# Shaping a minibinder against a DUF7282 domain

A surface made largely of β-strands poses an awkward chemical problem. Nonpolar side chains lie beside charged ones and exposed backbone groups, so a binder must cover the greasy patches while replacing the hydrogen bonds that water would otherwise supply. The target here was a DUF7282 domain-containing protein, and the binder was a 74-residue minibinder.

Target sequence: MKKHLMTSAFLAATLASGSALAMDNMKVGVWGDNQSVADGTVTAKKVVAEENGWLVVHRTDESGKPGPVVAHAPLRKGKNSDVAAILTEDVKSGDMLMLMLHSEDGGMKTGIFEYTLGAKEDGPIKKDGKLVMKTITAK

Starting binder: MLITLRFRDLATGRIIRVVIDPDAPYNVVMRRGEPYEVITQRDRAGRIIAAWLFRIGADDDDPSNRRTLRRLPN

Computed backbone of the complex, before any changes:
């Protein structure tokens, strides 16, 4: 397996460019833990995005379907640590939330969040056919 | 039209005043000699409830390069 990857990519990785140890953290993903949201904030511990985009917080339940959006925060391409999103409505202890990676599909304004449930603008990103997300429960 | 909004910086707890044009497609503010892109969050009524500052030219995730700001009540 890995020997062929090393023959192709490695030289570019010369890496002396200061990216070596951080490369493993560049996998697209959303990381977050169950947490209190009593301060009106929900935080993703880390989000790695391939392009500028959005962290979008959806309500959900045991069905696993994304529900209405209750928070969002902008993401820059690459690693984003401690991404705090401010809730637009009250979320109670026990409520389930999806921390989800969405695209930045350009509207007329860069940095304007335009997603509503089911819309194409700033829609969810999938990797290997799966939403890039993490489900948490509010404490 | 430019407006001044008051925010609490969530990392430091300090109050920050940011001057923006809420109708402009893009806002840049200078803070201590450094340029920051401003991105806002609006509620369903269109009111600005939060903002983020991203230091222009920074390419790492140092918390000082990304600030999350909660709008203070008027």
């Amino acid at each position: 397996m890995k020997k062929h990857l090393m023959t192709s990519a490695f030289l570019a990785a010369t890496l002396a460019s200061g990216s070596a140890l951080a490369m493993d953290n560049m996998k697209v993903g959303v990381w977050g833990d169950n947490q209190s949201v009593a301060d009106g904030t929900v935080t993703a511990k880390k989000v790695v995005a391939e392009e500028n985009g959005w962290l979008v917080v959806h309500r959900t339940d045991e069905s696993g379907k994304p529900g209405p959006v209750v928070a969002h925060a902008p993401l820059r391409k690459g690693k984003n640590s401690d991404v705090a999103a401010i809730l637009t409505e009250d979320v109670k202890s026990g409520d389930m939330l999806m921390l989800m990676l969405h695209s930045e599909d350009g509207g007329m304004k860069t940095g304007i969040f335009e997603y509503t449930l089911g819309a194409k603008e700033d829609g969810p990103i999938k990797k290997d056919g799966k939403l890039v997300m993490k489900t948490i429960t509010a404490k | 039209m430019l407006i001044t909004l008051r925010f609490r910086d969530l990392a430091t707890g300090r109050i920050i005043r940011v001057v923006i044009d809420p109708d402009a497609p893009y806002n840049v503010v200078m803070r201590r000699g450094e340029p920051y892109e401003v991105i806002t969050q609006r509620d369903r009524a269109g009111r600005i409830i939060a903002a983020w500052l991203f230091r222009i030219g920074a390419d790492d995730d140092d918390p000082s390069n990304r600030r999350t700001l909660r709008r203070l009540p008027n």

All structures and changes in binding were computed rather than measured at the bench. Each variant was made from the best design so far, called the current lead, and compared with it. Swaps always refer to the binder, and target residues are marked as such.

## 1. W52H

Binder W52, on strand 5, lay across target H72, A73 and P74. With histidine in its place, predicted binding was improved, and this variant became the current lead.

H52 kept target A73 and P74 but gave up H72, while contact with target I86 passed from binder L10 to A50. The smaller ring may have let the surfaces settle together more comfortably.

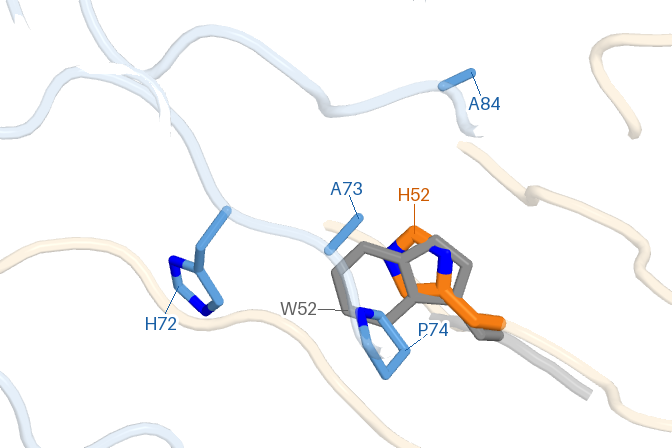
W52H beside target H72, A73, P74 and A84, with the old side chain gray, the new one orange and target residues blue. These views use one predicted model apiece and draw its polar contacts as dashes; the text goes by what most predictions agree on, which may be fewer bonds.

## 2. E37Q/R70G

Binder E37 formed a salt bridge with target R76 and a hydrogen bond to target T110. Binder R70 bonded to the backbone of target D39 and rested against target I86. This variant was expected to be a much weaker binder.

Q37 found no stable partner, and G70 only grazed target I86. New contacts from binder L10, I39 and T68 apparently could not make up for two lost polar anchors, though the cost of each remained unknown.

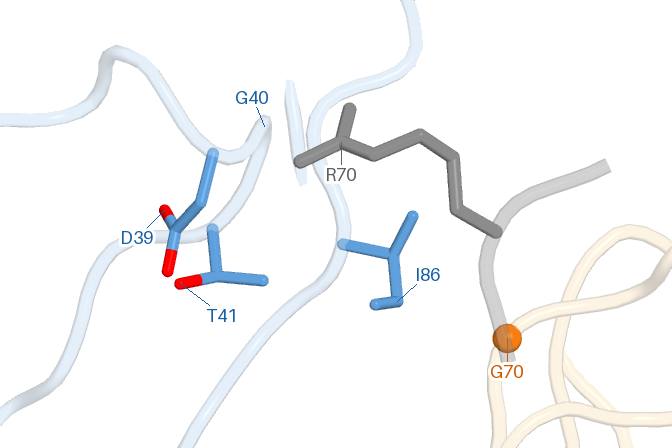
R70G with target D39, G40, T41 and I86.

## 3. L10N/F54H

Binder L10, in a loop, brushed target T41 and A84, while F54 on strand 5 leaned on target P74 and R76. Predicted binding was reduced.

N10 gained a hydrogen bond to target T41, H54 kept both neighbors, and binder D61 paired with target K79. However, binder R66 lost its hydrogen bonds to target N80 and the P74 backbone. That loss, or a more polar ring against proline, may have outweighed the gains.

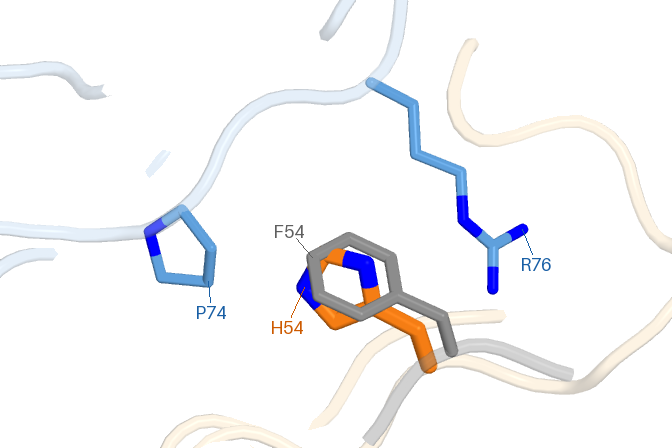
F54H with target P74 and R76.

## 4. Q41F

On strand 4, binder Q41 touched target H72 and hydrogen-bonded to the backbone of target I86. The phenylalanine variant was expected to bind more weakly.

F41 reached target W54, H72, A73 and P74, but the binder shifted and its E37 lost the salt bridge to target R76. Phenylalanine cannot make glutamine's side-chain hydrogen bond, and the added nonpolar contact probably came at the expense of the overall fit.

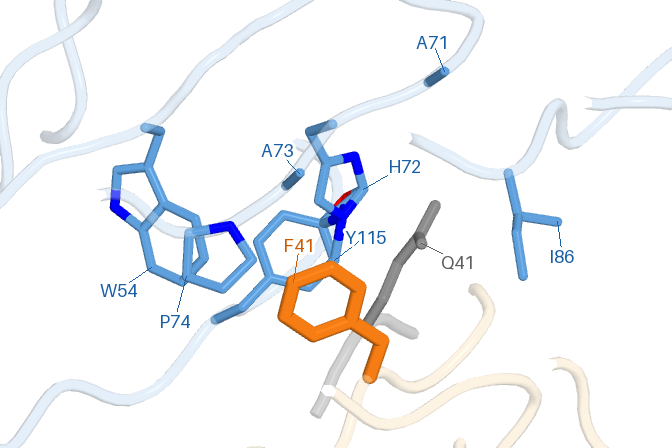
Q41F among target W54, A71, H72, A73, P74, I86 and Y115.

## 5. P25K/R66M

Binder P25 skimmed the target loop at T110 and G111. Binder R66, on strand 6, lay against target V83 and hydrogen-bonded to target N80 and the P74 backbone. Predicted binding was sharply reduced.

M66 preserved only the contact with target V83, and K25 put a positive charge near target K109. Both the missing hydrogen bonds and the repulsion were plausible causes.

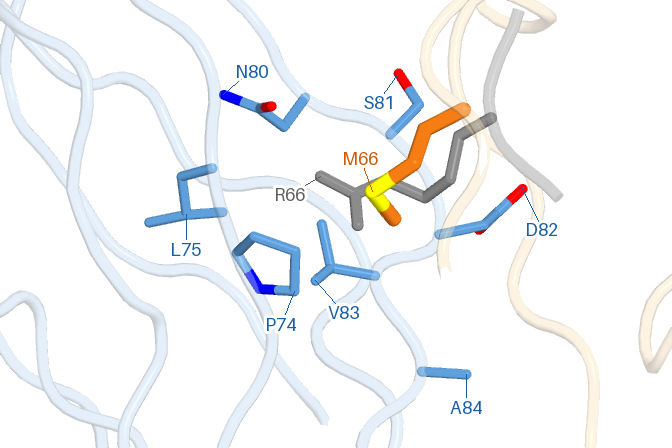
R66M with target P74, L75 and the stretch from N80 to A84.

## 6. I49T/F54Y

Binder I49 made glancing contact with target I86 and T88, and binder F54 covered target P74 and R76. The pair of swaps gave a much weaker predicted binder.

The model could not place this variant reliably, so its contacts offered no explanation. Both swaps added a hydroxyl group, which can be costly to bury without a partner, but that remained a guess.

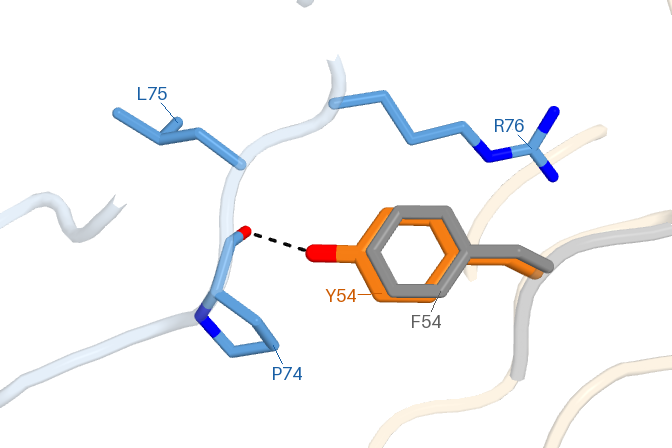
F54Y near target P74, L75 and R76.

## 7. A50L

The methyl group of binder A50, on strand 5, sat against target I86. Leucine greatly reduced predicted binding.

No trustworthy bound arrangement emerged. Because this swap came alone, the loss belonged to position 50. Leucine is chemically a good match for isoleucine, so the likelier problem was a lack of room.

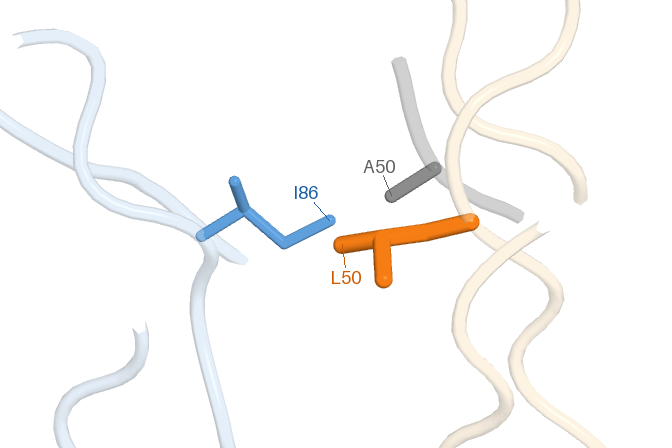
A50L next to target I86.

## 8. D61Q

Binder D61 sat in a loop, just within reach of target K79. With glutamine there, predicted binding was essentially unchanged, and the current lead stayed.

Q61 made no lasting contact with the target. A fleeting charge pair at the rim, where water screens it, had probably contributed little.

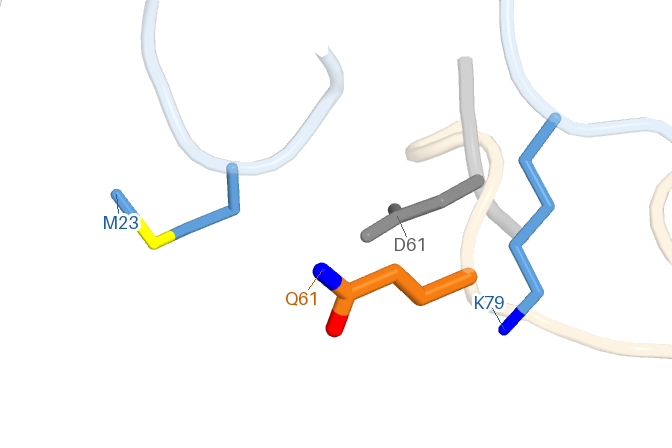
D61Q with target M23 and K79.

## 9. D61E/R70E

Binder D61 again started from its faint contact with target K79, and binder R70 from its contacts with target I86 and the D39 backbone. The result was expected to be a weaker binder.

The longer E61 reached target K79, and E70 still touched target I86. But glutamate could not donate arginine's hydrogen bond, and it brought negative charge toward target D39. Position 70 was therefore the likelier culprit, although it was not changed alone.

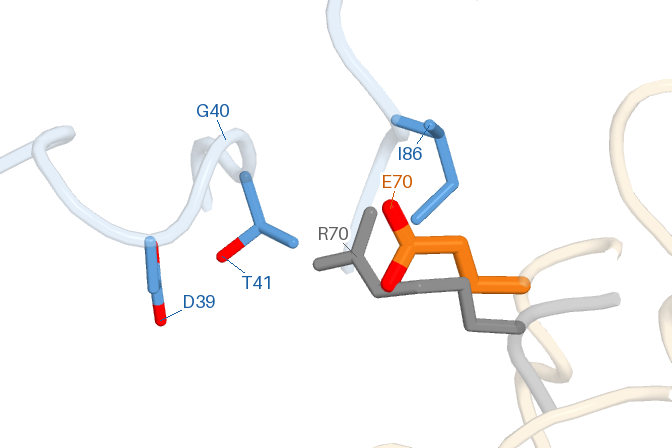
R70E with target D39, G40, T41 and I86.

## 10. Q41W/F54Q

Binder Q41 linked target H72 with the I86 backbone, and binder F54 rested on target P74 and R76. Predicted binding was heavily reduced.

The binder's placement became too uncertain to read contacts from it. Tryptophan may have crowded a position where phenylalanine had already fared poorly, while glutamine removed the ring that had covered the target's proline.

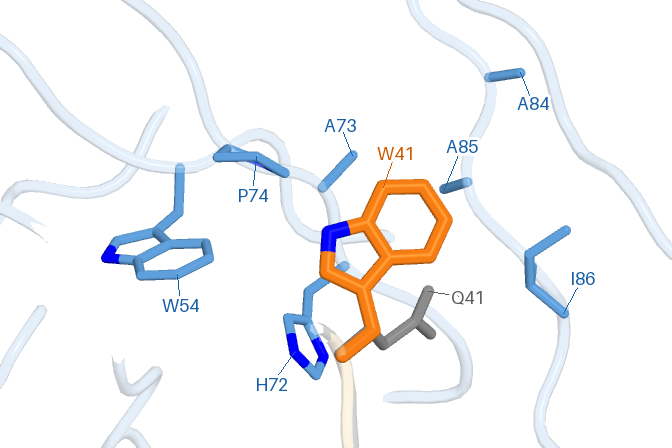
Q41W, overlaid on the earlier design's pose, with target W54, H72, A73, P74, A84, A85 and I86.

## 11. T40A/N65Y

Binder T40 only grazed target G111, and the binder's loop residue N65 had no steady partner. Predicted binding was greatly improved, and both swaps were carried into the current lead.

A40 remained marginal, but Y65 settled against target R76. Binder D60 also gained contact with target K79, including a hydrogen bond to its backbone. An aromatic ring suits arginine's flat, charged end, so tyrosine may have secured this loop, though a contribution from A40 could not be excluded.

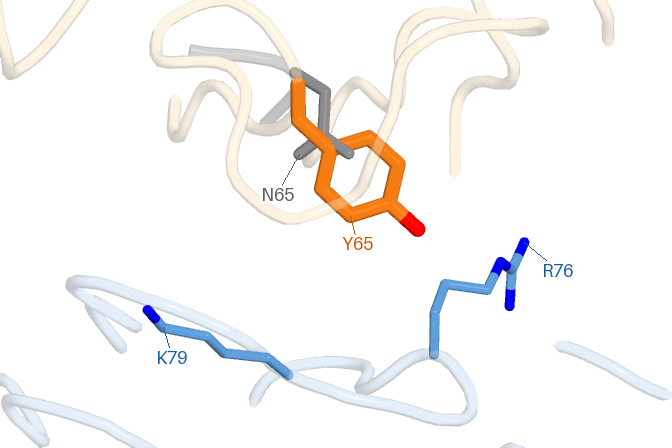
N65Y with target R76 and K79.

## 12. P25G/G46R

Binder P25 now pressed against target K109, T110 and G111, while binder G46 made no consistent contact. This variant was expected to be a stronger binder and took over as the current lead.

Both new residues touched the target only lightly, G25 at T110 to I112 and R46 at I112. Binder R42 gained a backbone hydrogen bond involving target H72. Removing the rigid proline may have allowed a better approach, but the contacts did not settle which swap mattered.

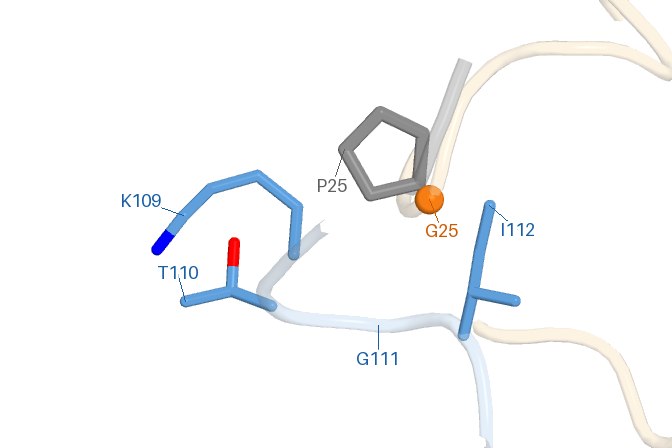
P25G beside target K109, T110, G111 and I112.

## 13. R46W/R70W

Binder R46 brushed target I112, and binder R70 still held target I86 and the D39 backbone. With two tryptophans, predicted binding was reduced.

W46 stayed peripheral. W70 spread over target D39, T41 and I86 but lacked the hydrogen bond. As with glycine and glutamate at this position, losing that bond accompanied a poorer prediction, though always alongside a second swap.

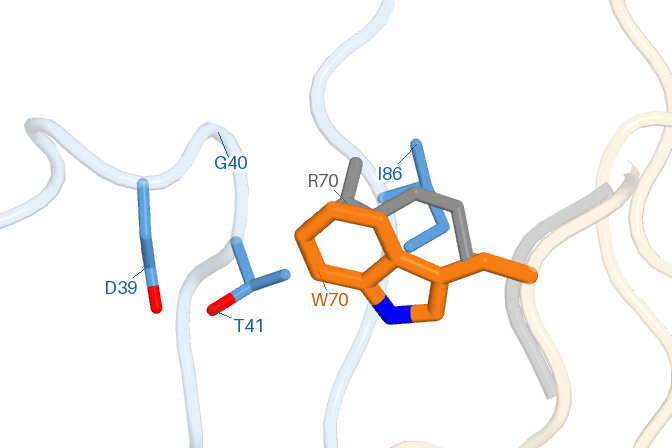
R70W with target D39, G40, T41 and I86.

## 14. D61N/Y65R

Binder D61 had no stable contact by this stage, and binder Y65 lay against target R76. Predicted binding was about the same, so neither swap was kept.

N61 hydrogen-bonded to target K79, and R65 maintained contact with target R76, which binder I39 also reached. Arginines can stack despite their like charges, so position 65 may have needed a broad, flat group more than an aromatic one specifically.

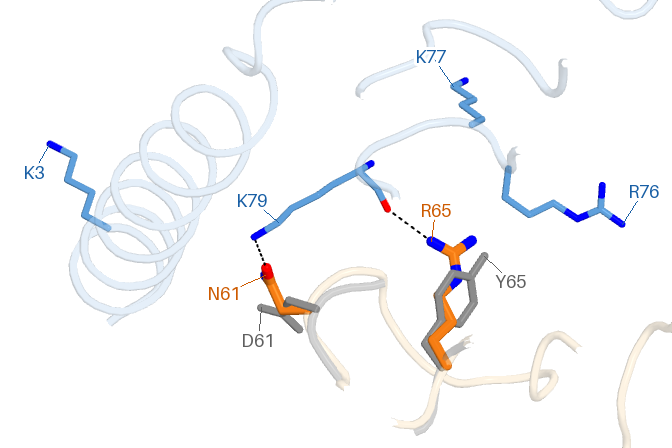
Y65R and D61N with target K3, R76, K77 and K79.

## 15. I49W/Y65E

Binder I49 now rested on target I86, and binder Y65 on target R76. The variant was expected to bind far more weakly.

E65 did not engage target R76 despite its opposite charge. W49 touched target I86 and T88, and the binder moved. Its I39 left target W54, and its Q41 traded the bond to the target I86 backbone for one to target H72. Tryptophan's bulk may have displaced the binder just as the loop lost its grip.

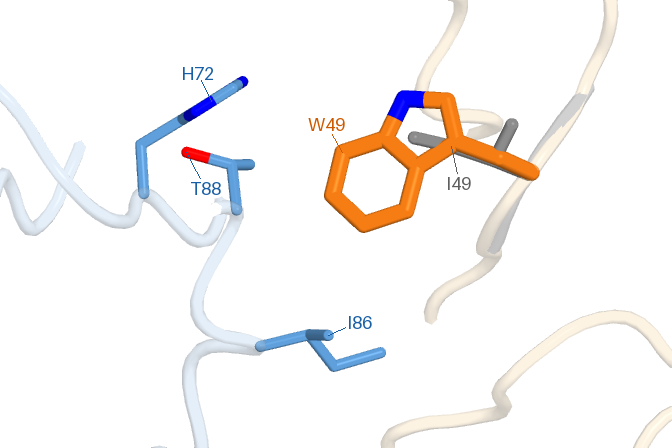
I49W, with the old binder overlaid on the new pose, near target H72, I86 and T88.

## 16. I39V/R42F

On strand 4, binder I39 nestled against target W54, P74 and G111, while binder R42 made its backbone hydrogen bond with target H72. These swaps left predicted binding roughly unchanged and were not carried forward.

V39 kept the same neighbors, and F42 touched target I112. Binder A50 took over contact with target I86 from binder Q41 and I49. Valine, branched and nonpolar like isoleucine, seemed an adequate substitute.

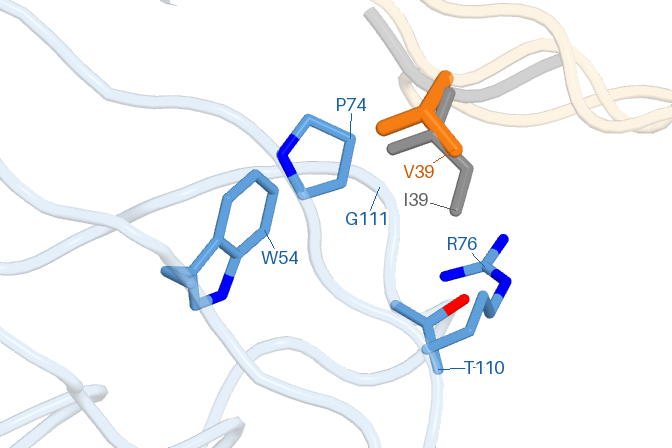
I39V with target W54, P74, R76, T110 and G111.

## 17. G25Q/Y65N

Binder G25 lay lightly along target T110 to I112, and binder Y65 covered target R76. Predicted binding was substantially reduced.

Q25 only skimmed target K109 and T110. N65 found no partner, and binder D60 no longer rested against target K79. This undid contacts gained in variant 11 and supported a role for tyrosine, although glutamine may have added its own cost.

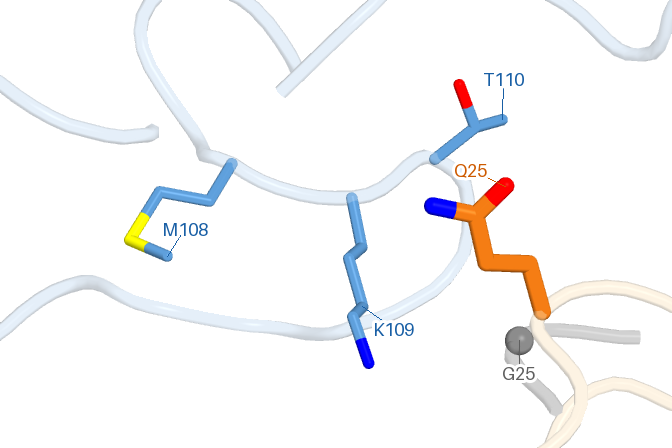
G25Q, with the old binder overlaid on the new pose, beside target M108, K109 and T110.

## 18. I39G/A50T

Binder I39 filled the space by target W54, P74 and G111, and binder A50 sat at the edge of contact with target I86. A far weaker binder was predicted.

The model found no dependable way to seat it. Glycine may have left a cavity and loosened the strand, while threonine enlarged a position that had not tolerated leucine. Either could have been responsible.

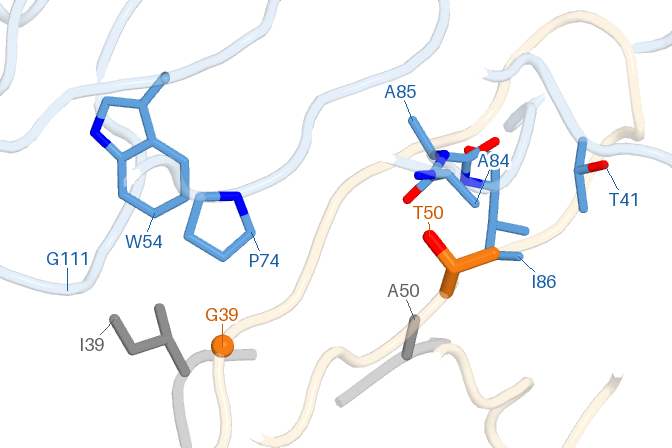
I39G and A50T, overlaid on the earlier design's pose, with target T41, W54, P74, A84, A85, I86 and G111.

## 19. A24F/I39W

Binder A24 grazed target I112, and binder I39 met target W54, P74 and G111. Predicted binding was again greatly reduced.

F24 gained nothing, and W39 kept target P74 and G111 but lost W54. Binder R42 lost its bond with target H72, and binder Q41 and I49 ceded contact with target I86 to A50. Tryptophan was probably too large for the space, though F24 was not tested separately.

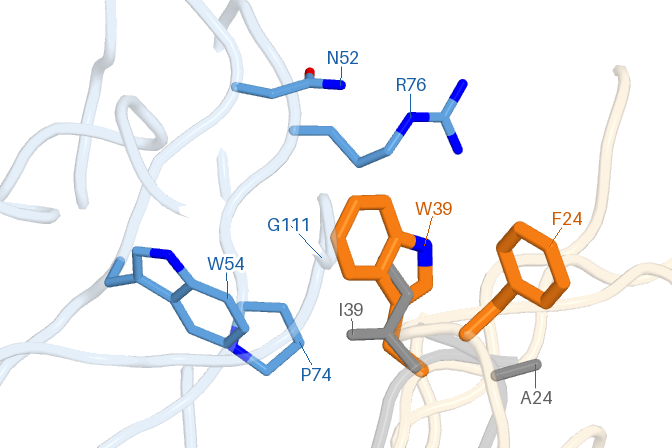
I39W and A24F with target N52, W54, P74, R76 and G111.

## What this target wants from a binder

The best design was variant 12, carrying P25G/T40A/G46R/W52H/N65Y. Its interface was modelled with confidence, and it was expected to be a much stronger binder than the starting design.

Final binder: MLITLRFRDLATGRIIRVVIDPDAGYNVVMRRGEPYEVIAQRDRARRIIAAHLFRIGADDDDPSYRRTLRRLPN

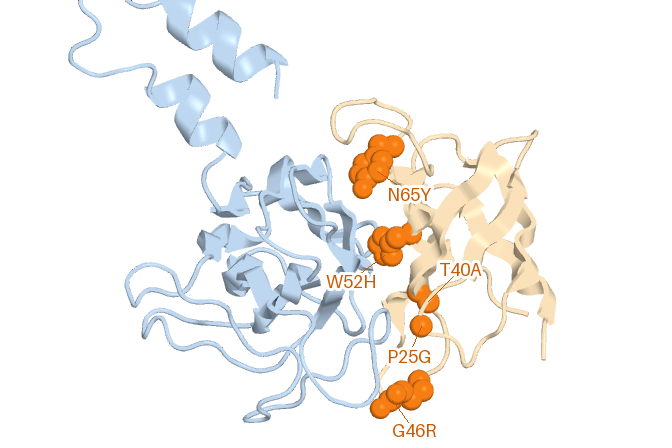
The final complex, with the target pale blue, the binder pale orange and side chains that differ from the start as orange spheres.

The predictions favored a closely fitted center around target P74. On the binder, that meant isoleucine or valine at 39, histidine over tryptophan at 52, and phenylalanine at 54. Near target I86, they favored a small alanine at binder position 50 and isoleucine at 49.

Around this center, the models favored keeping side chains that hydrogen-bond to the target's backbone: binder Q41 to target H72 and I86, R66 to target P74, and R70 to target D39. Binder D60 added a similar bond to target K79. Target R76 was best served by a salt bridge from binder E37 and a broad side chain at 65, either tyrosine or arginine. Binder position 61 seemed permissive.

The predictions argued against extra bulk at binder positions 39, 41, 49 and 50, against emptying position 39, and against polar replacements for F54 or a positive charge near target K109. Many of these lessons rested on paired swaps and were correspondingly tentative. Overall, preserving the fit and the backbone hydrogen bonds was favored over simply touching more of the target.